# Side-chain swaps in a minibinder against a VapC toxin

The target was a VapC family toxin from a type II toxin-antitoxin system of Comamonadaceae, possibly a single domain of the protein: MKVVIDNSVVMRWLFNDGTKADKDYATKVAGLVETHDVHVPALFVAEAANVISRALKAQVINADDSTTCFELINEMAATIASPKDTHAVMQLTQRAQEDNLSAYDASYLLLAENLNCALATLDKDLRKAAKRRKIEIACL

The starting design was a 78-residue minibinder: LLALRRRLFSLYIRVQDLIDYGTLDQLRALEREFESQVREFRRSKDPSGRERVEIMIRMIFELIKFVRRILEERARRQ

A model of the two together, with the target as the first chain:
């Protein structure tokens, strides 16, 4: 079984932050890693690196904390979906416009659609777009 | 060893979840699960991915120590 997990959930694992409800959801999603192949779009790498880099600069985490973040990302064992060519620019632009999402969020939804699998996210706009497209939100 | 790594990932997150609102009883339950997974690792002769499992085991061991100190301190202040 496959699942697409977006950055909003991964960040809860790395920083253990947010509301109790957000953390409870993220912990349920962590259970899916036991039984599902995790998939993310290629831009996940830049998103995660940006959040960790900003946290280091702001001294929210130290170098030892960042090593833990890297190990956890490694152990989620995500398959990274890379676009095959620049036609992806047009495809993502169209989907972002249609779904009223950023291109970043649209990439997660499109990946879940292409893989015919559920999407795990805490992002409200992404959940609304998934509902409109009949894409299941995992762990609800 | 891939299945074991995946279970250790989930276990790490569940131990971490105890930091804010967990109890010592909940931690003891996760410790028993951790010990079971360590025994599974020790019985396995699969050479593939052993270093990754060892890293996760060390990270979980240290996290359990940290969480126990927090929960014991919380219980003492009552």
């Amino acid at each position: 079984m496959k699942v697409v997990i977006d950055n909003s959930v991964v960040m809860r694992w790395l920083f253990n932050d947010g509301t109790k409800a957000d953390k409870d959801y993220a912990t349920k999603v962590a259970g899916l890693v036991e039984t599902h192949d995790v998939h993310v779009p290629a831009l996940f790498v830049a998103e995660a690196a940006n959040v960790i880099s900003r946290a280091l600069k702001a001294q929210v985490i130290n170098a030892d904390d960042s090593t833990t973040c890297f190990e956890l990302i490694n152990e989620m064992a995500a398959t990274i979906a890379s676009p095959k060519d620049t036609h992806a620019v047009m495809q993502l632009t169209q989907r972002a416009q249609e779904d009223n999402l950023s291109a970043y969020d649209a990439s997660y939804l499109l990946l879940a659609e292409n893989l015919n699998c559920a999407l795990a996210t805490l992002d409200k706009d992404l959940r609304k777009a998934a509902k409109r497209r009949k894409i299941e939100i995992a762990c609800l | 060893l891939l299945a074991l790594r995946r279970r250790l990932f989930s276990l790490y997150i569940r131990v971490q979840d105890l930091i804010d609102y967990g109890t010592l009883d909940q931690l003891r339950a996760l410790e028993r699960e951790f010990e079971s997974q360590v025994r599974e690792f020790r019985r396995s002769k699969d050479p593939s991915g052993r270093e990754r499992v060892e890293i996760m085991i060390r990270m979980i061991f240290e996290l359990i120590k940290f969480v126990r100190r927090i929960l014991e301190e919380r219980a003492r202040r009552q």

The site was mostly helical. On the target, W13, A30, V33, L72 and M76 formed a hydrophobic patch, surrounded by the acidic D24, E34, D37, E71 and E75 and the basic K20 and K23. The binder met this surface with its first and third helices and a short stretch of loop.

All structures and binding effects described here were computed, not observed. Each candidate was made from, and compared with, the best design so far, called the template. Every swap refers to a binder residue.

## D17H

In the first helix, D17 sat close to target D24, one negative charge facing another. Swapping it for histidine was predicted to boost binding, and this candidate became the template.

H17 hydrogen-bonded to target D24 and rested against K23, D24 and T27. The gain probably came from replacing a repulsion with a side chain that could both donate a hydrogen bond and cover nearby surface.

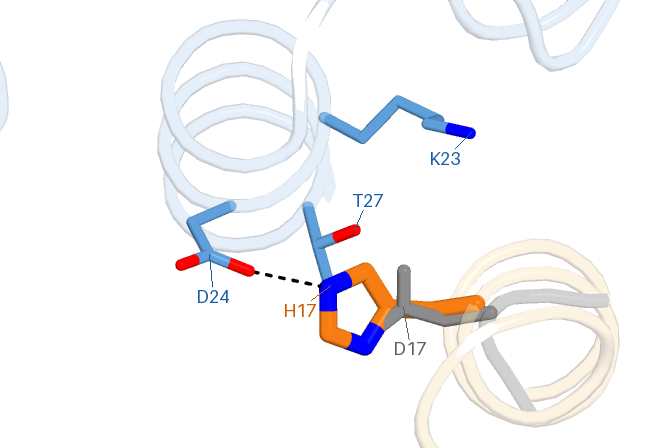
D17H beside target K23, D24 and T27, with the old side chain in gray, the new one in orange and the target's residues in blue. Only one of the repeated predictions is pictured each time, with dashes for its possible hydrogen bonds; some don't hold up in repeat predictions, and the text doesn't count them.

## R6Q, Y12W and R14V

All three swaps were in the first helix. R6 lay against target V33 and E34 and formed a salt bridge with D37, Y12 touched target L72, and R14 paired with target E34. Predicted binding was sharply reduced.

Q6 hydrogen-bonded to the backbone of target V33, W12 reached target T68 as well as L72, and V14 only grazed target T27. Losing both salt bridges may have been costly, though the bulkier tryptophan could also have been responsible.

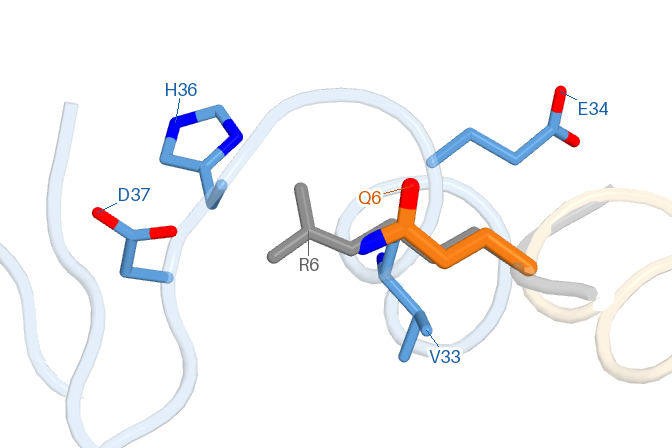
R6Q with target V33, E34, H36 and D37.

## R6K

Here lysine alone replaced R6, the partner of target V33, E34 and D37. The swap was predicted to be harmless, and the template stayed as it was.

K6 kept the contact with target V33 and the salt bridge to D37, and hydrogen-bonded to the backbone of H36. Elsewhere, binder R52 lost its bridge to target E75. Either long, positive side chain seemed to suit position 6.

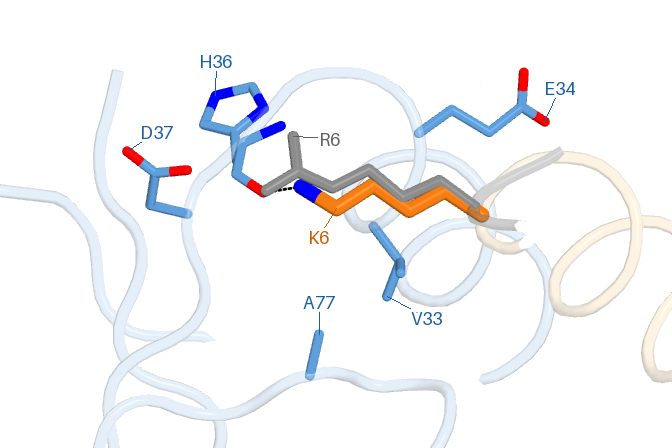
R6K with target V33, E34, H36, D37 and A77.

## R5Y, Q16E and R52A

R5 formed a salt bridge with target E75, and R52, in the third helix, bridged to both E71 and E75. Q16 touched target N16 and hydrogen-bonded to the backbone of target W13. Together, the swaps were computed to be highly unfavorable.

Y5 still hydrogen-bonded to target E75, but A52 hardly reached it, and E16 lost the bond to target W13. Binder F9, I55 and M59 also shed contacts. Removing positive charge and adding negative charge likely suited this acidic site poorly, although no single swap could be blamed.

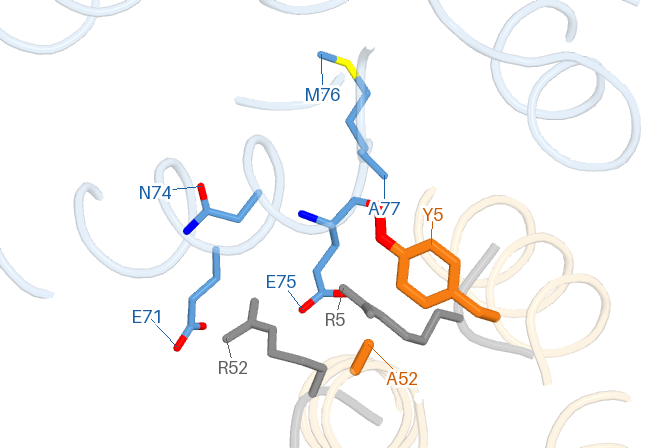
R5Y and R52A with target E71, N74, E75, M76 and A77.

## K45R

K45 sat in a binder loop and had no lasting contact with the target. With arginine there, predicted binding was unchanged.

R45 also stayed clear of the target, so an exchange that preserved the charge had little to act on.

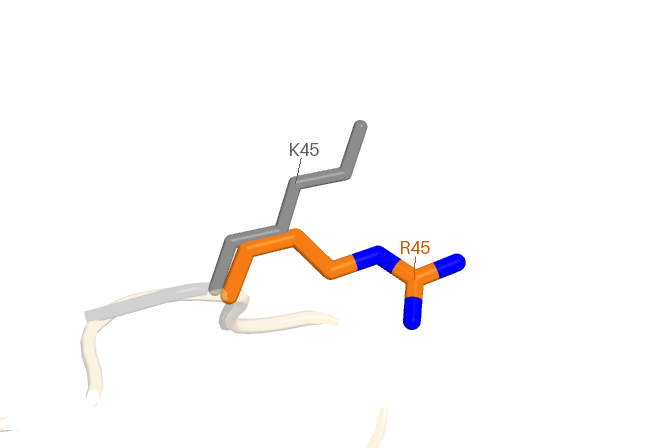
K45R, with no target residue close enough to be drawn.

## R52Q

This candidate put glutamine in place of R52, which bridged to target E71 and E75. The swap was predicted to make no real difference.

Q52 merely brushed target E75. The arginine's salt bridges were apparently dispensable, perhaps because charge pairs exposed to water often contribute little.

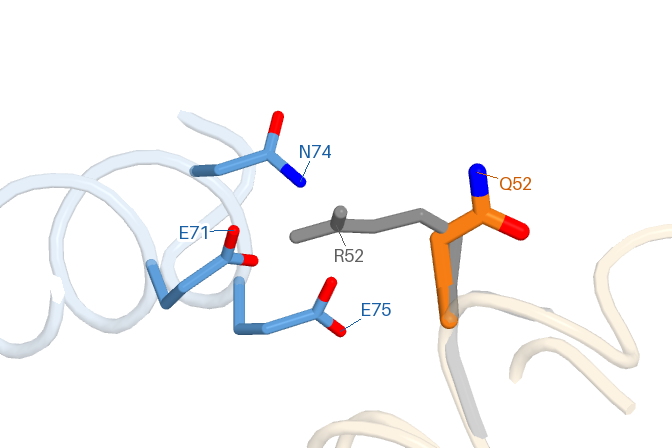
R52Q with target E71, N74 and E75.

## S10Y

S10, in the first helix, touched target E34 and hydrogen-bonded to it. A tyrosine in its place was computed to be neutral.

Y10 gave up that bond and lay against target A30 and G31, while binder R6 lost contact with target V33. Those small target residues seemed to leave room for a ring, whose packing may have offset the losses.

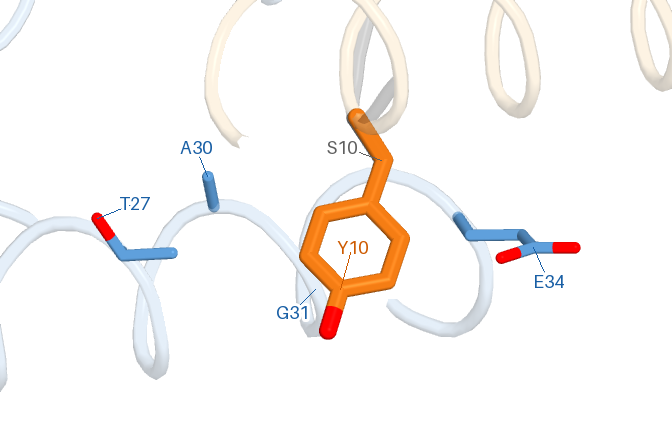
S10Y with target T27, A30, G31 and E34.

## F9W

F9, in the first helix, nestled among target W13, A30, V33, L72, E75 and M76. Enlarging it to tryptophan was predicted to diminish binding greatly.

W9 kept the same neighbors and added a hydrogen bond to the backbone of target L72, so the contacts alone did not explain the drop. The larger ring system may have strained a pocket that phenylalanine already filled.

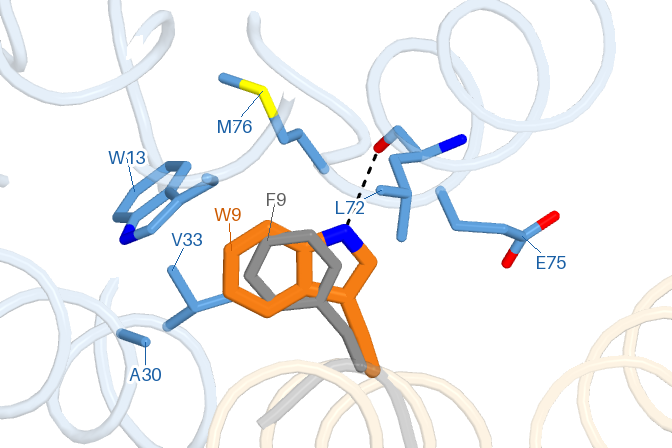
F9W with target W13, A30, V33, L72, E75 and M76.

## Y12F

Y12 leaned on target L72, and this swap removed its hydroxyl group. Predicted binding stayed about the same.

F12 made the same contact, suggesting that the ring was the useful part and the hydroxyl added little.

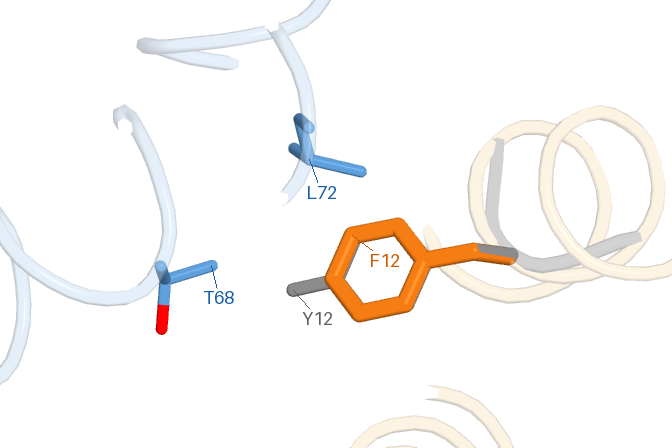
Y12F with target T68 and L72.

## R52L

Leucine next took the place of R52 and its salt bridges to target E71 and E75. This was predicted to be harmful.

L52 only skimmed target N74 and E75. Since glutamine had lost the same bridges without penalty, the likelier problem was a hydrophobic side chain left beside a polar surface with little to bury itself against.

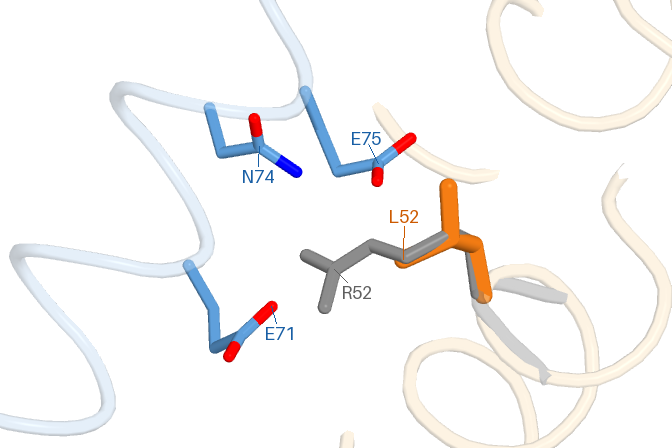
R52L with target E71, N74 and E75.

## H17Q, R52E and M56L

H17 touched target K23, D24 and T27, with a hydrogen bond to D24. In the third helix, R52 paired with target E71 and E75, and M56 rested on E75. The combination was computed to be unfavorable.

Q17 hydrogen-bonded to target D24 and T27 but no longer packed against K23 or D24. L56 still touched target E75, and binder R58 gained a salt bridge to E71. E52 brought a negative charge near these glutamates, a plausible cause that could not be separated from the other swaps.

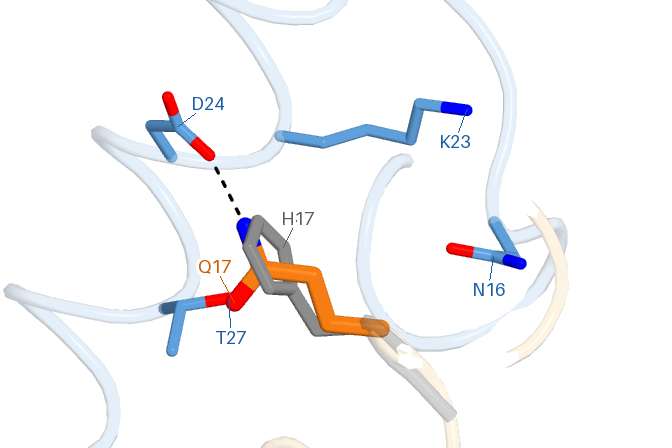
H17Q with target N16, K23, D24 and T27.

## F9N

The small, polar asparagine replaced F9, which sat against target W13, A30, V33, L72, E75 and M76. Predicted binding fell steeply.

N9 touched only target E75, and binder M59 lost its contact with L72. An amide probably had neither the size nor the hydrophobic character to fill the pocket.

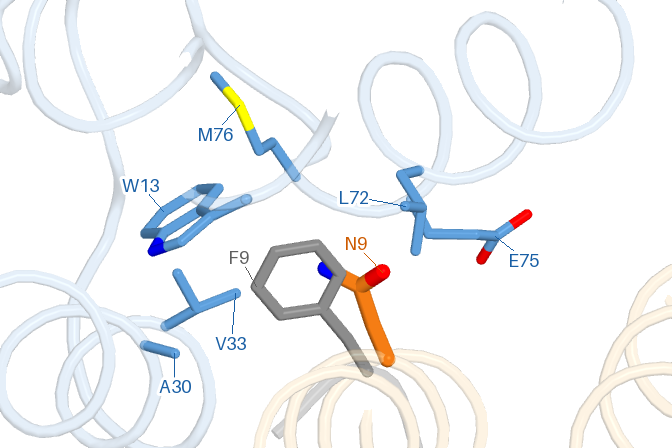
F9N with target W13, A30, V33, L72, E75 and M76.

## R6K, V53A and F66K

R6 contacted target V33, E34 and D37, whereas V53 and F66, both in the third helix, had no consistent target contact. The three swaps together were predicted to be helpful, and this candidate became the template.

K6 again touched target V33, bonded to the backbone of H36 and bridged to D37. Neither A53 nor K66 engaged the target. R6K alone had been neutral, so the contacts left the gain unexplained. An effect on the binder's own helix packing or surface charge was possible, but no one swap could be credited.

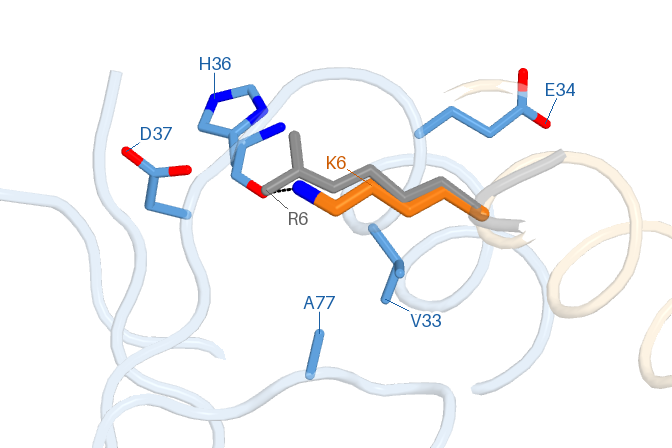
R6K with target V33, E34, H36, D37 and A77.

## R7Q

R7, in the first helix, lay against target E34 without forming a salt bridge. Glutamine there was predicted to be harmless, and the template was kept.

Q7 scarcely touched target E34, which suggested that this peripheral contact contributed little.

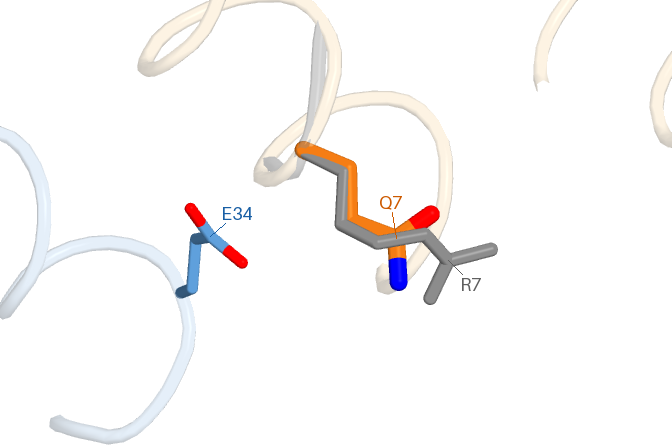
R7Q with target E34.

## M56R

M56 rested against target E75. The swap to arginine was computed to be strongly unfavorable.

R56 still touched target E75 but formed no salt bridge, and binder I55 lost contact with target E71. A nearby acid did not guarantee a charge pair. The bulky, charged group may instead have disturbed how the third helix sat on the target.

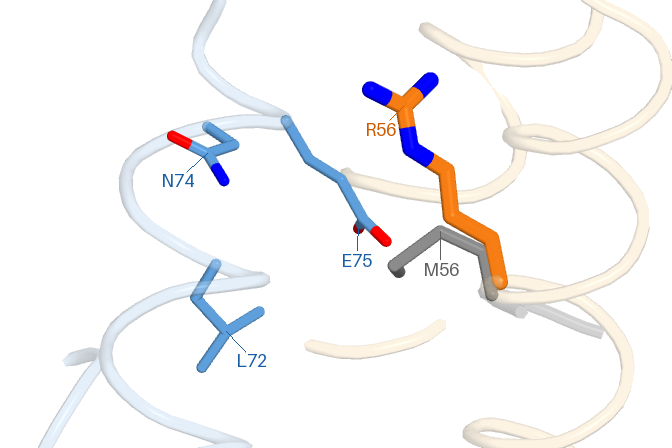
M56R with target L72, N74 and E75.

## L2K, K6R and R52Q

L2, near the start of the first helix, made no regular target contact. K6 engaged target V33, H36 and D37, while R52 in this template only grazed target N74 and E75. Predicted binding was essentially unchanged.

K2 stayed off the target, R6 reproduced the lysine's contacts, and Q52 remained marginal. This agreed with the earlier single swaps at positions 6 and 52.

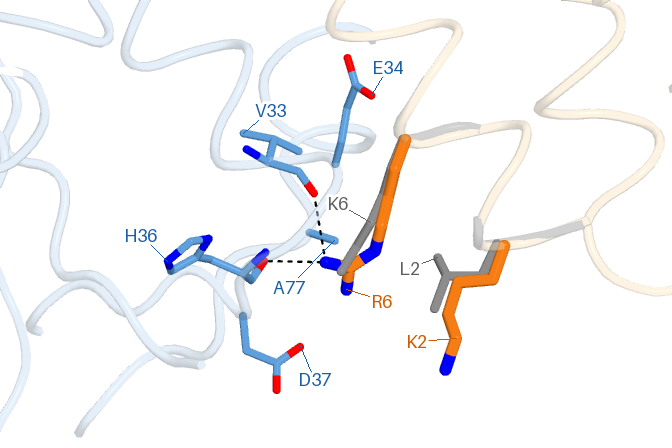
K6R and L2K, shown with target V33, E34, H36, D37 and A77.

## F9G

Glycine removed the F9 side chain from its place among target W13, A30, V33, L72, E75 and M76. The swap was predicted to be very harmful.

G9 had only faint contact with target L72 and E75. Binder I13 lost target T27 and M59 lost L72, and a new bridge from binder R14 to target E34 did not make up the difference. The pocket was presumably left empty, and glycine also tends to destabilize helices.

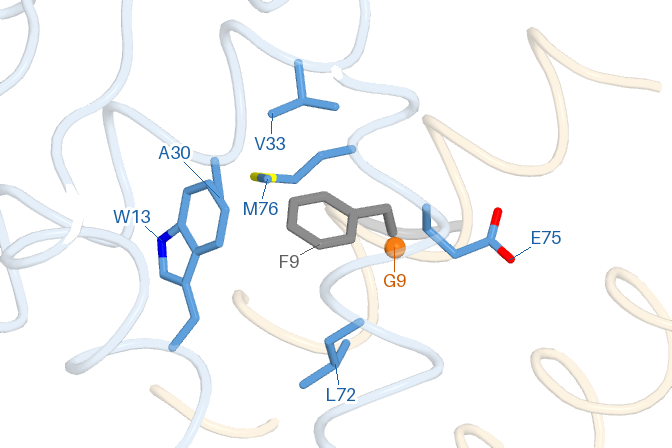
F9G with target W13, A30, V33, L72, E75 and M76.

## F9H, Y12F and Q16E

F9 occupied the hydrophobic pocket, Y12 touched target L72, and Q16 met target N16 and the backbone of W13. This set was predicted to diminish binding severely.

H9 retained most of the pocket contacts and bonded to the backbone of target L72, but lost A30. F12 touched target T68 and L72, and E16 lacked the bond to target W13. Y12F had been neutral alone, so the polar ring in the pocket, the new acid or both were the likelier causes.

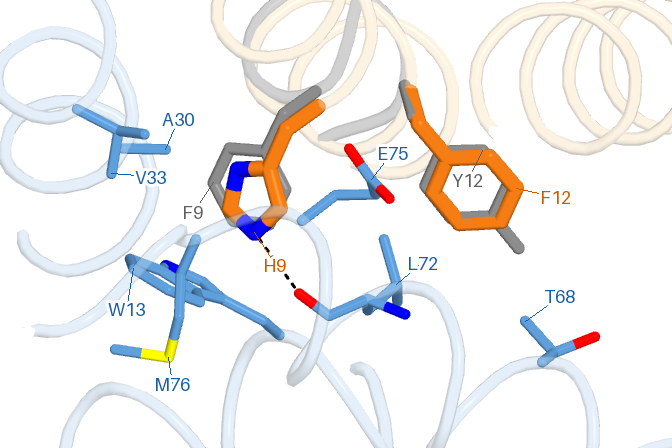
F9H and Y12F with target W13, A30, V33, T68, L72, E75 and M76.

## F9L, R14K and Y21D

F9 spanned the pocket from target W13 to M76, R14 lightly brushed target T27 and E34, and Y21, in a loop, lay against target K20. With all three swapped, predicted binding was reduced.

L9 kept target V33, L72, E75 and M76 but did not reach W13 or A30. K14 stayed marginal, and D21 formed a salt bridge with target K20. The drop was milder than in the other candidates that altered F9, perhaps because leucine partly filled the pocket, though the accompanying swaps left that uncertain.

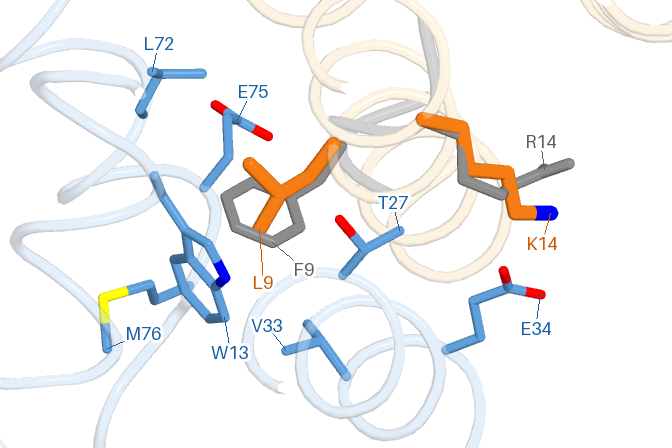
F9L and R14K with target W13, T27, V33, E34, L72, E75 and M76.

## The final design

The best design overall carried D17H together with R6K, V53A and F66K. Its predicted binding was greatly improved over the start, and its interface was modelled with confidence.

Final sequence: LLALRKRLFSLYIRVQHLIDYGTLDQLRALEREFESQVREFRRSKDPSGRERAEIMIRMIFELIKKVRRILEERARRQ

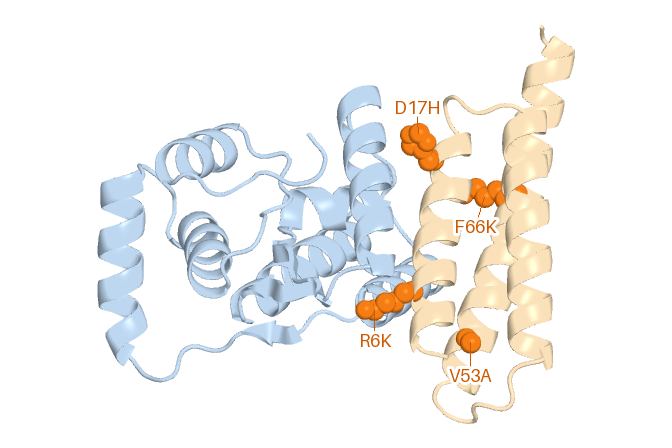
The whole final complex, with the target in pale blue, the binder in pale orange and the side chains that differ from the start as orange spheres.

## What this target wants from a binder

Above all, the predictions favored phenylalanine at binder position 9, in the pocket lined by target W13, A30, V33, L72 and M76. Every candidate with a larger, smaller or more polar residue there fared worse. Around it, binder I13 covered target W13, T27 and A30, while I55, M56 and M59 lay along the target helix running from T68 to E75. Of these, only M56 was varied, and methionine was clearly preferred to arginine. Tyrosine and phenylalanine served equally at position 12.

At the rim, the predictions favored histidine over aspartate at binder position 17, facing target D24, and accepted lysine or arginine at position 6, facing target D37. Binder R5 and Q16 appeared worth keeping, although they were changed only alongside other residues. Position 52 tolerated arginine or glutamine, and positions 7, 10 and 45 each accepted the alternative tried.

The predictions argued against disturbing the phenylalanine, placing acids beside the target's acids, putting leucine at the polar edge near target E75, and adding a charge at position 56. An extra hydrogen bond or salt bridge did not rescue any candidate that had altered the residue in the hydrophobic pocket.